The target is the archaeal transposase ISC1217 from Thermoprotei.

Target sequence: MQPSNANKLKPHKLLNYFESLLSNSLDEVFIRRIISAVYFSLFNYWSIKNICKGNKAKGNNNDSFPHTQFIQDLASSGLDPQIYFLYVYRVAVDHYTLNPTKVTLTSHPYKGRTQNVKIDENILRKILESAKDVLSFLDNY

Starting binder sequence: DDEFLEVIKDQFENMESQVKYLKKVLKKRGYSEEEIAKILSKIISEFLSNIIQLIIYYLKKNSS

Predicted structure:
Amino acid sequence: MQPSNANKLKPHKLLNYFESLLSNSLDEVFIRRIISAVYFSLFNYWSIKNICKGNKAKGNNNDSFPHTQFIQDLASSGLDPQIYFLYVYRVAVDHYTLNPTKVTLTSHPYKGRTQNVKIDENILRKILESAKDVLSFLDNY
Amino acid sequence: DDEFLEVIKDQFENMESQVKYLKKVLKKRGYSEEEIAKILSKIISEFLSNIIQLIIYYLKKNSS
Repeated sequence: MQPSNANKLKPHKLLNYFESLLSNSLDEVFIRRIISAVYFSLFNYWSIKNICKGNKAKGNNNDSFPHTQFIQDLASSGLDPQIYFLYVYRVAVDHYTLNPTKVTLTSHPYKGRTQNVKIDENILRKILESAKDVLSFLDNY
Repeated sequence: DDEFLEVIKDQFENMESQVKYLKKVLKKRGYSEEEIAKILSKIISEFLSNIIQLIIYYLKKNSS
């Protein structure tokens, strides 16, 4: 049932590499790029899985899947804490300057929520743990 | 760091393989060449935007 073939983009090796970096001292800029790469690698994996299933997102002038659909799909699939955490930090690292302490979310289903944040190695470890949960779900998706 | 570059190479090879596979799948489902190109360009663009920023940071860090 679950297609397992080399023709699907899979972020497994990239995530494993990032996890191996936790034994090193990492600066905030690198942590930020890792967090962003983790989020988007999972989004791309999810998008490709939907295309392979024959699902098609509808949108103006585009056939790509929107990030709000990704977030809502995972939240409704029992991964709300994980996708919330991943999305909070993706917003923090891509839309805020260094050393952010609070972010405001702009996408459904979390639009308008504020969240305290701290970008450090402890948070990166938790990001990678949440990403593994999402990845395990996506492997069977 | 040679491990980083090997992981990045693996990601590009996987993306190339994925694009070839998705072309076959979409053709079989009756998508036009124009529709296929539009779908694949979005996937490739998302992948490149994400990976290039990581590569740029890695190169800057290792160029000092």

Every structure here is predicted, and every binding outcome is inferred from those predictions rather than measured.

The first design carries the binder substitution Gln18Lys and comes out far behind the starting sequence in the prediction. Gln18, in the binder's first helix, rests against target Asn7, Leu9 and Ile48 and hydrogen bonds to the backbone of Lys8 and Leu9. With lysine, the binder cannot be placed reliably. A longer, charged side chain may fit this partly nonpolar site less well than a neutral amide.

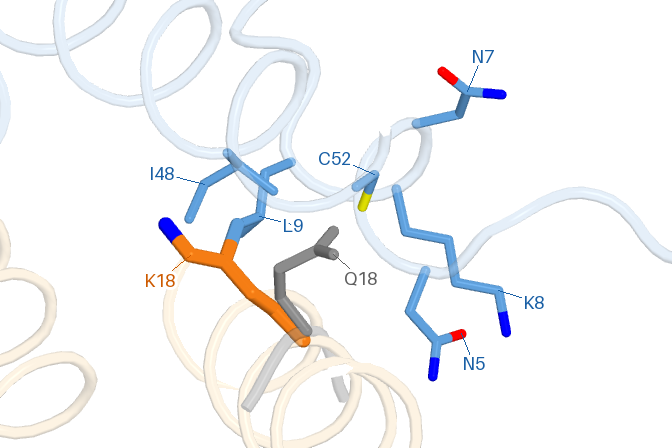
Gln18Lys is shown near target Asn7, Lys8, Leu9 and Ile48, with the old side chain gray, the new one orange and target residues blue. Throughout, dashed lines are the polar contacts of just the one model drawn; the description keeps to bonds found in a majority of the models.

With Lys38Gln and Leu54Ala, both in the second helix, computed binding goes down sharply. In the parent sequence (the best so far), Lys38 only grazes target Asp63, whereas Leu54 lies against target Phe18 and Arg33. The variant has no dependable binding mode. Loss of the leucine's hydrophobic bulk is a plausible cause, although the substitutions are not tested separately.

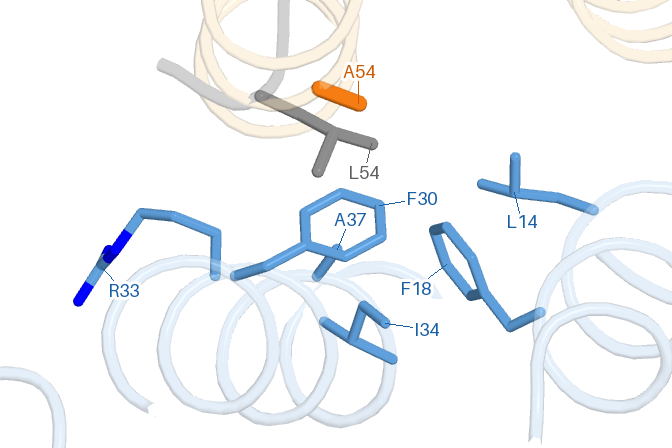
Leu54Ala is shown among target Phe18, Phe30, Arg33, Ile34 and Ala37.

Glu3Leu together with Phe4Met also falls far behind in the prediction. Both original residues, at the start of the first helix, contact target Tyr17, and without them the modelled complex is uncertain. Both replacements are hydrophobic, which suggests that nonpolar character alone is insufficient around this tyrosine and that shape may matter.

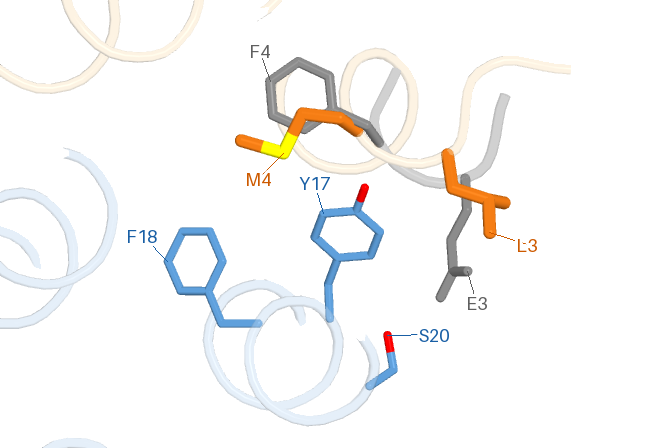
Glu3Leu and Phe4Met are shown beside target Tyr17, Phe18 and Ser20.

Asp1Met lowers computed binding. Asp1, in the loop at the binder's amino terminus, hydrogen bonds to target Tyr17, while methionine finds no consistent partner. Its side chain is a poor hydrogen bond acceptor, which may account for the decline.

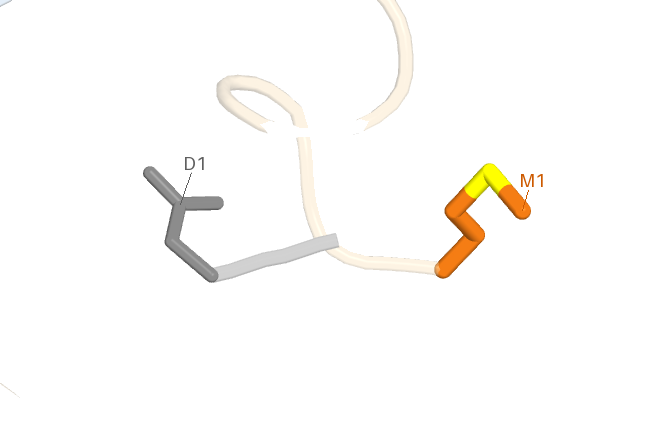
Asp1Met is shown with the old binder superimposed on the new pose and no target residue near enough to draw.

A design combining Gln11Glu and Glu46Thr comes out about level with the parent sequence in the prediction. In the first helix, position 11 loses its hydrogen bond to the backbone of target Lys10 and only brushes Lys10 and Leu14. In the second, Thr46 settles against target Phe40 and Asn44, which glutamate scarcely reaches, and binder Ile43 gains a backbone hydrogen bond to Asn44. Gains and losses may cancel, and neither substitution is kept.

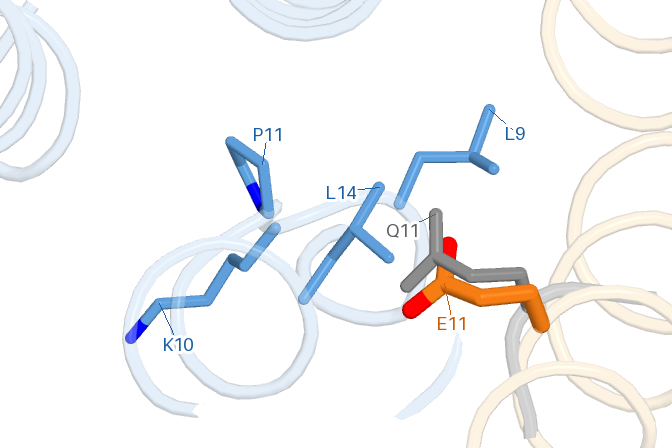
Gln11Glu is shown near target Leu9, Lys10, Pro11 and Leu14.

Computed binding goes down with Tyr57Phe. Tyr57, late in the second helix, hydrogen bonds to target Asp27 and lays its ring against Val29 and Phe30. Removing only the hydroxyl leaves the binder's placement uncertain, suggesting that a large ring here benefits from a polar group that can pair with the nearby aspartate.

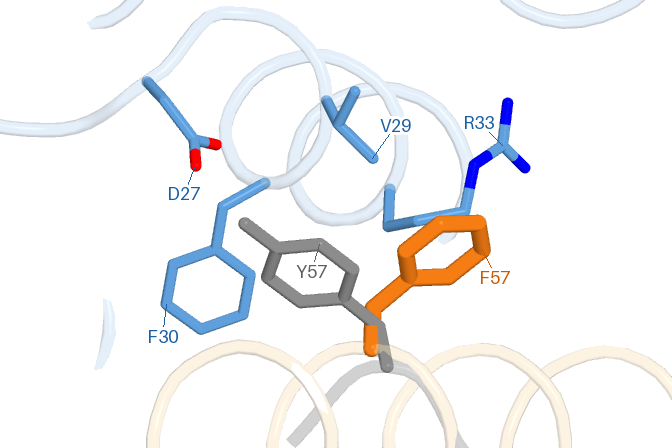
Tyr57Phe is shown with target Asp27, Val29, Phe30 and Arg33.

Lys38Arg comes out ahead in the prediction. Where lysine makes only marginal contact with target Asp63, arginine lies against it and forms a salt bridge, and binder Lys42 also comes into contact with Asp63. Arginine's longer reach and broad guanidinium group probably suit this acidic loop residue. This design becomes the parent sequence.

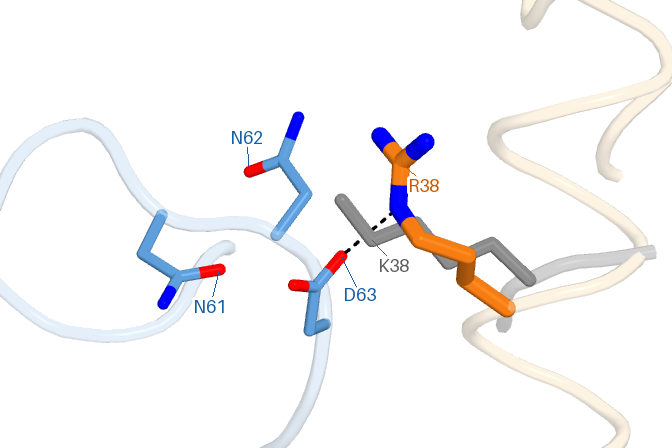
Lys38Arg is shown beside target Asn61, Asn62 and Asp63.

On that background, Met15Gln sends computed binding steeply down. Met15, in the middle of the first helix, contacts target Leu9, and the glutamine variant yields no trustworthy pose. The two side chains are similar in length, so the likely difficulty is a polar amide facing a hydrophobic partner.

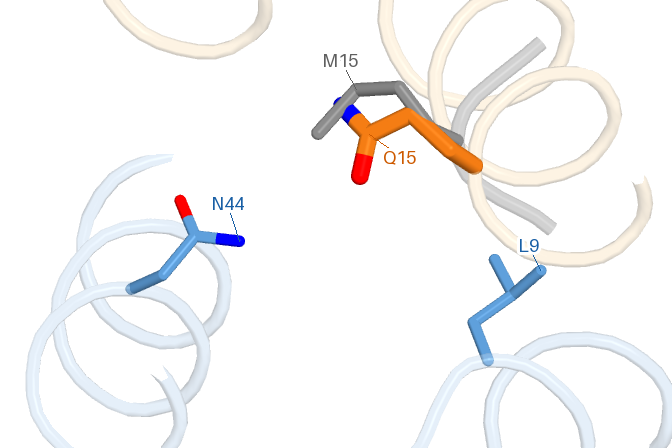
Met15Gln is shown near target Leu9 and Asn44.

When Tyr57Gly and Lys61Glu are introduced together, computed binding goes up. Glycine gives up the hydrogen bond to target Asp27 and only skims Val29, Phe30 and Arg33. However, Glu61 contacts target Leu26 and Phe30 and hydrogen bonds to the Asp27 backbone, whereas Lys61 has no stable contact in the parent sequence. Binder Tyr58 also reaches target Phe30, while binder Asn14, Met15 and Gln18 lose interactions with target Leu9. Removing the ring may let the end of the second helix settle differently, but neither substitution can be credited alone. Both are carried forward.

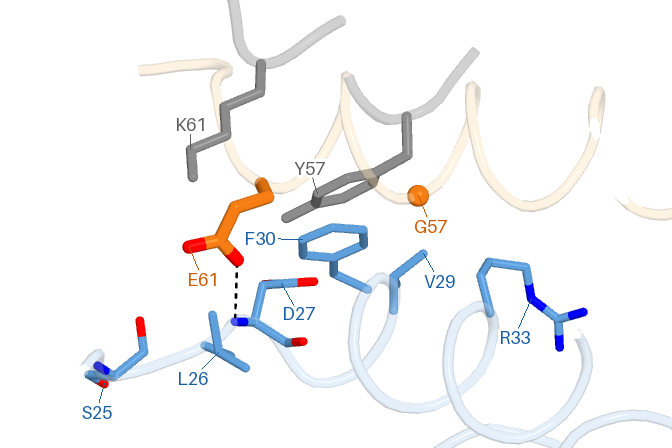
Tyr57Gly and Lys61Glu are shown with target Leu26, Asp27, Val29, Phe30 and Arg33.

Glu46Ile moves ahead of this new parent sequence in the prediction. Glutamate rests only on target Phe40, while isoleucine covers Phe40, Phe43 and Asn44. Nearby, binder Ile43 gains a backbone hydrogen bond to target Asn44 and a contact with Ile48, and binder Asn50 hydrogen bonds to the backbone of target Ala37. A branched hydrophobic side chain appears to match this aromatic patch better than a carboxylate. Ile46 is retained.

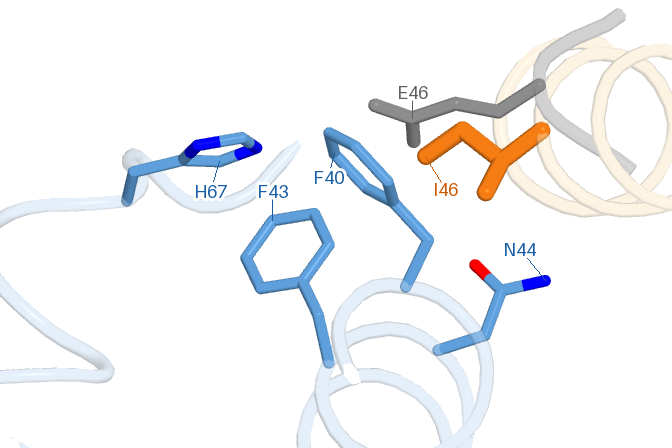
Glu46Ile is shown against target Phe40, Phe43, Asn44 and His67.

Pairing Tyr21Thr with Ile43Phe produces a large drop in computed binding. Tyr21, in the first helix, contacts target Pro3 and Asn5, but the shorter threonine makes no lasting contact. Binder Phe43 spreads over target Asn44, Ser47, Ile48 and Ile51 without the backbone hydrogen bond that Ile43 makes. Binder Ile46 loses target Phe43, and binder Asn14 loses target Lys8. The lost tyrosine, crowding by the new ring, or both could be responsible.

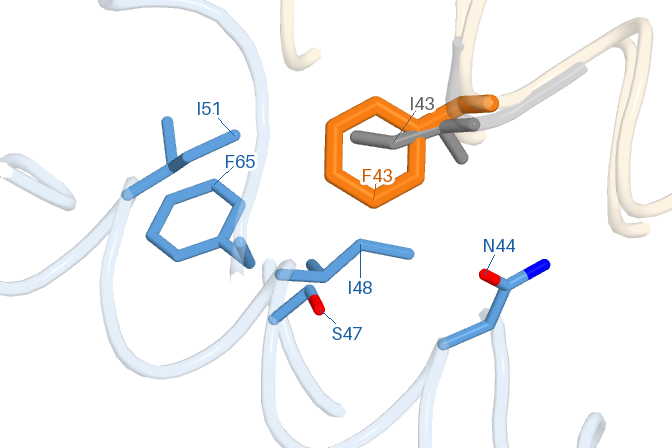
Ile43Phe is shown among target Asn44, Ser47, Ile48 and Ile51.

The design with Glu3Trp and Ile43His comes out far behind in the prediction. Tryptophan keeps the contact with target Tyr17. Histidine still touches target Asn44 and Ile48, but the backbone hydrogen bond disappears, and binder Ile46 loses its packing against target Phe40, Phe43 and Asn44. Both ring replacements at binder position 43 thus coincide with losses one helical turn away, hinting that rings fit poorly there, although neither is tested alone.

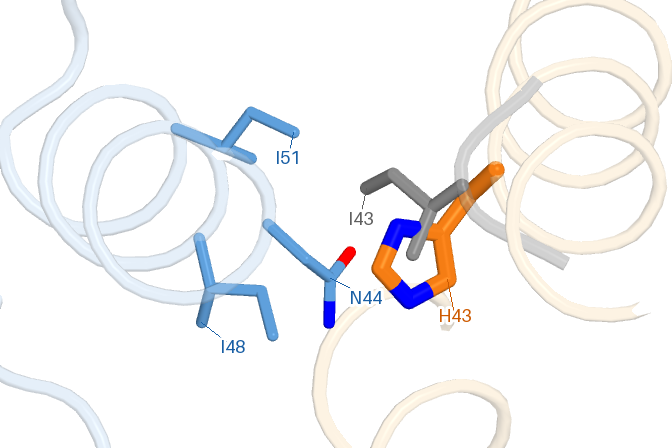
Ile43His is shown near target Asn44, Ile48 and Ile51.

Glu3Ala with Gln11Tyr brings computed binding down. Ala3 still contacts target Tyr17, and Tyr11 preserves the contact with target Leu14 while adding a hydrogen bond to Ser41. These contacts do not explain the decline.

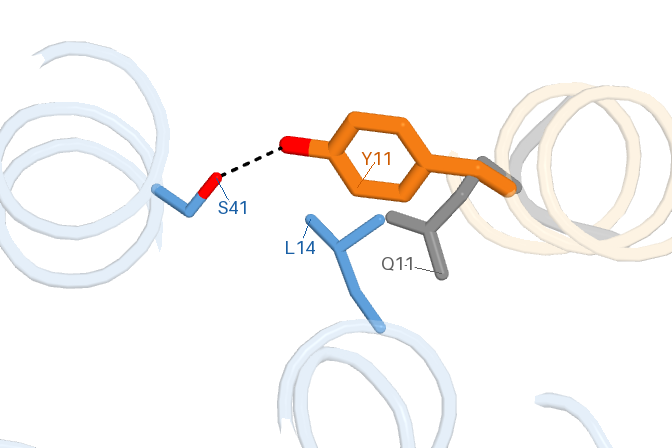
Gln11Tyr is shown with target Leu14 and Ser41.

Asp10Val and Gly57Trp together leave the design far behind in the prediction. In the parent sequence, Asp10 of the first helix lies against target Lys13, and Gly57 sits just at the edge of target Val29, Phe30 and Arg33. No reliable complex emerges for the variant. Valine removes a negative charge beside the lysine, and tryptophan may be too bulky for the space at position 57; either could contribute.

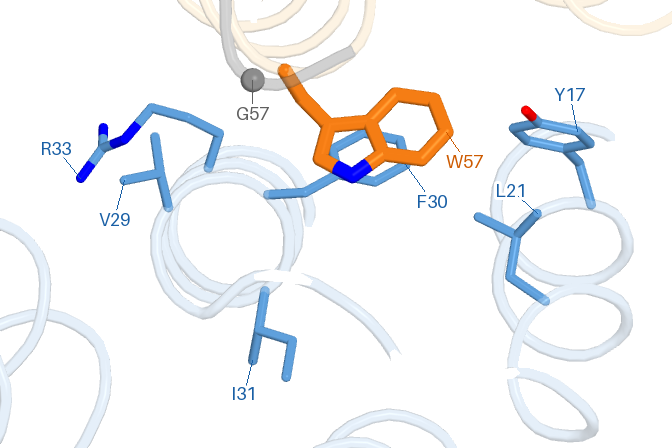
Gly57Trp is shown near target Val29, Phe30 and Arg33, with the variant superimposed on the earlier design's pose.

Computed binding is essentially unchanged by Tyr58Phe. Either ring rests on target Phe30, so the hydroxyl appears dispensable at this second-helix position. Elsewhere, binder Asn14 shifts from target Lys8 to Lys10, among other rearrangements with no evident net effect. The parent sequence keeps Tyr58.

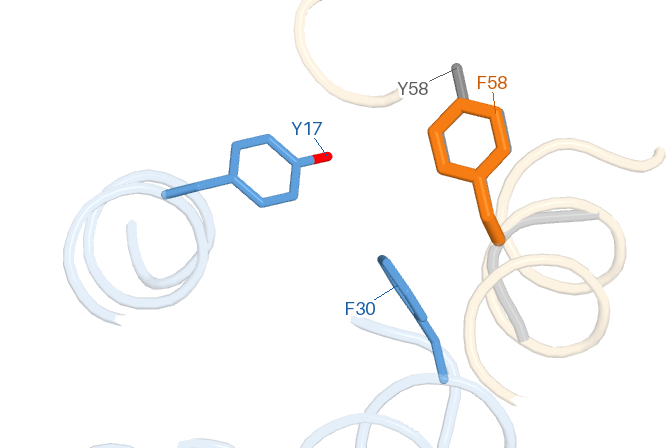
Tyr58Phe is shown beside target Tyr17 and Phe30.

A design with Arg29Gln and Lys60Ile comes out ahead in the prediction. At the end of the first helix, Gln29 keeps arginine's hydrogen bond to the backbone of target Ile51 but not the one to Cys52. In the second helix, Ile60 contacts target Val29, where lysine touches both Val29 and Asp27. Binder Ile39 gains a contact with target Ala57, while binder Arg38 loses its salt bridge to target Asp63. A better hydrophobic match to Val29 may help, but these mixed changes do not clearly account for the gain. Both substitutions enter the parent sequence.

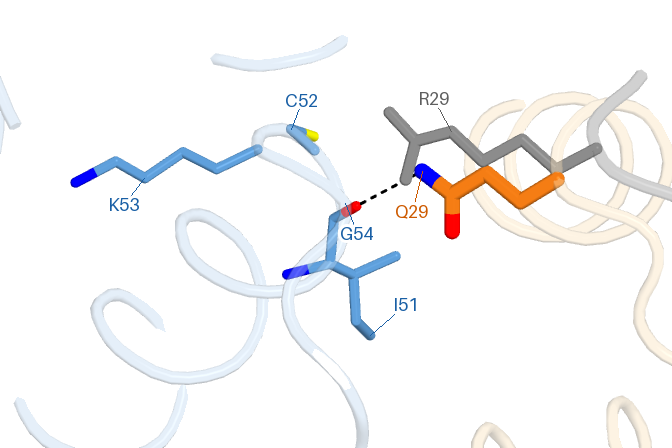
Arg29Gln is shown near target Ile51, Cys52, Lys53 and Gly54.

With Asn14Asp and Ile46Gln, computed binding goes down. Position 14, in the first helix, loses its hydrogen bond to the backbone of target Lys8 and contacts Lys10 instead. Gln46 keeps target Phe40 but not Phe43 or Asn44. The backbone hydrogen bonds linking binder Ile43 to target Asn44 and binder Asn50 to target Ala37 also disappear, although the Arg38 salt bridge returns. This largely reverses the local gains of Glu46Ile and fits a hydrophobic preference at position 46, though Asp14 may share responsibility.

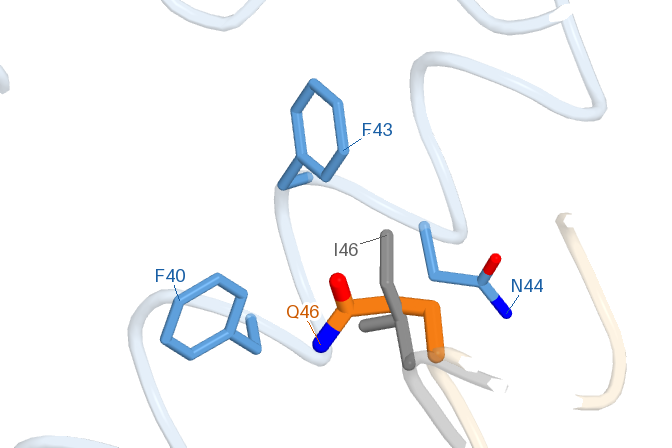
Ile46Gln is shown against target Phe40, Phe43 and Asn44.

The best design overall carries Arg29Gln, Lys38Arg, Glu46Ile, Tyr57Gly, Lys60Ile and Lys61Glu. It comes out far ahead of the starting sequence in the prediction, and its interface is modelled with confidence.

Final binder sequence: DDEFLEVIKDQFENMESQVKYLKKVLKKQGYSEEEIARILSKIISIFLSNIIQLIIGYLIENSS

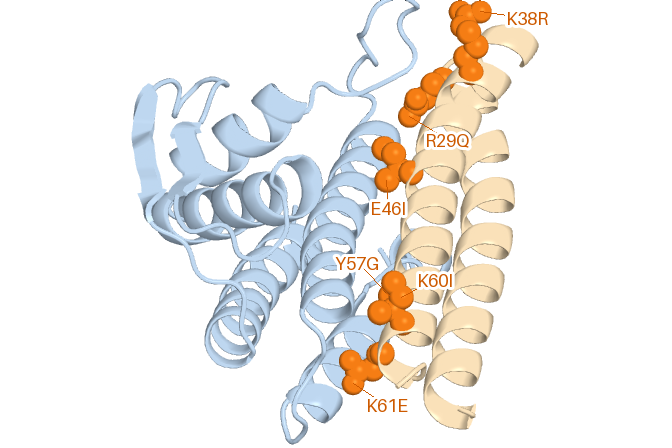
The whole final complex is shown with the target pale blue, the binder pale orange and the side chains that differ from the start as orange spheres.

Against this target, the predictions favor two helices that cover hydrophobic patches and hydrogen bond to exposed backbone. On the binder's first helix, Glu3, Phe4 and Val7 gather around target Tyr17, nonpolar Met15 meets target Leu9, and Leu22 and Leu26 cover target Ile51. Neutral amides at binder positions 14, 18 and 29 supply hydrogen bonds to the target backbone.

On the second helix, the predictions favor aliphatic side chains: Ile43 against target Ile48, Ile46 against target Phe40 and Phe43, and Leu54 against target Phe18, Ile34 and Ala37, with binder Asn50 hydrogen bonding between them. Near target Val29 and Phe30, the preferred combination is Gly57, an aromatic ring at 58, Ile60 and Glu61, though the evidence for Gly57, Ile60 and Glu61 comes from paired substitutions. Arginine is favored over lysine at binder position 38, even though its salt bridge is absent from the final model.

The single substitutions to avoid, according to the predictions, are lysine at 18, glutamine at 15 and, less severely, methionine at 1 and phenylalanine at 57. Polar side chains at 46 also fare less well than isoleucine where compared. Paired designs argue more tentatively against rings at 43, tryptophan at 57 and shortened side chains at 21 or 54.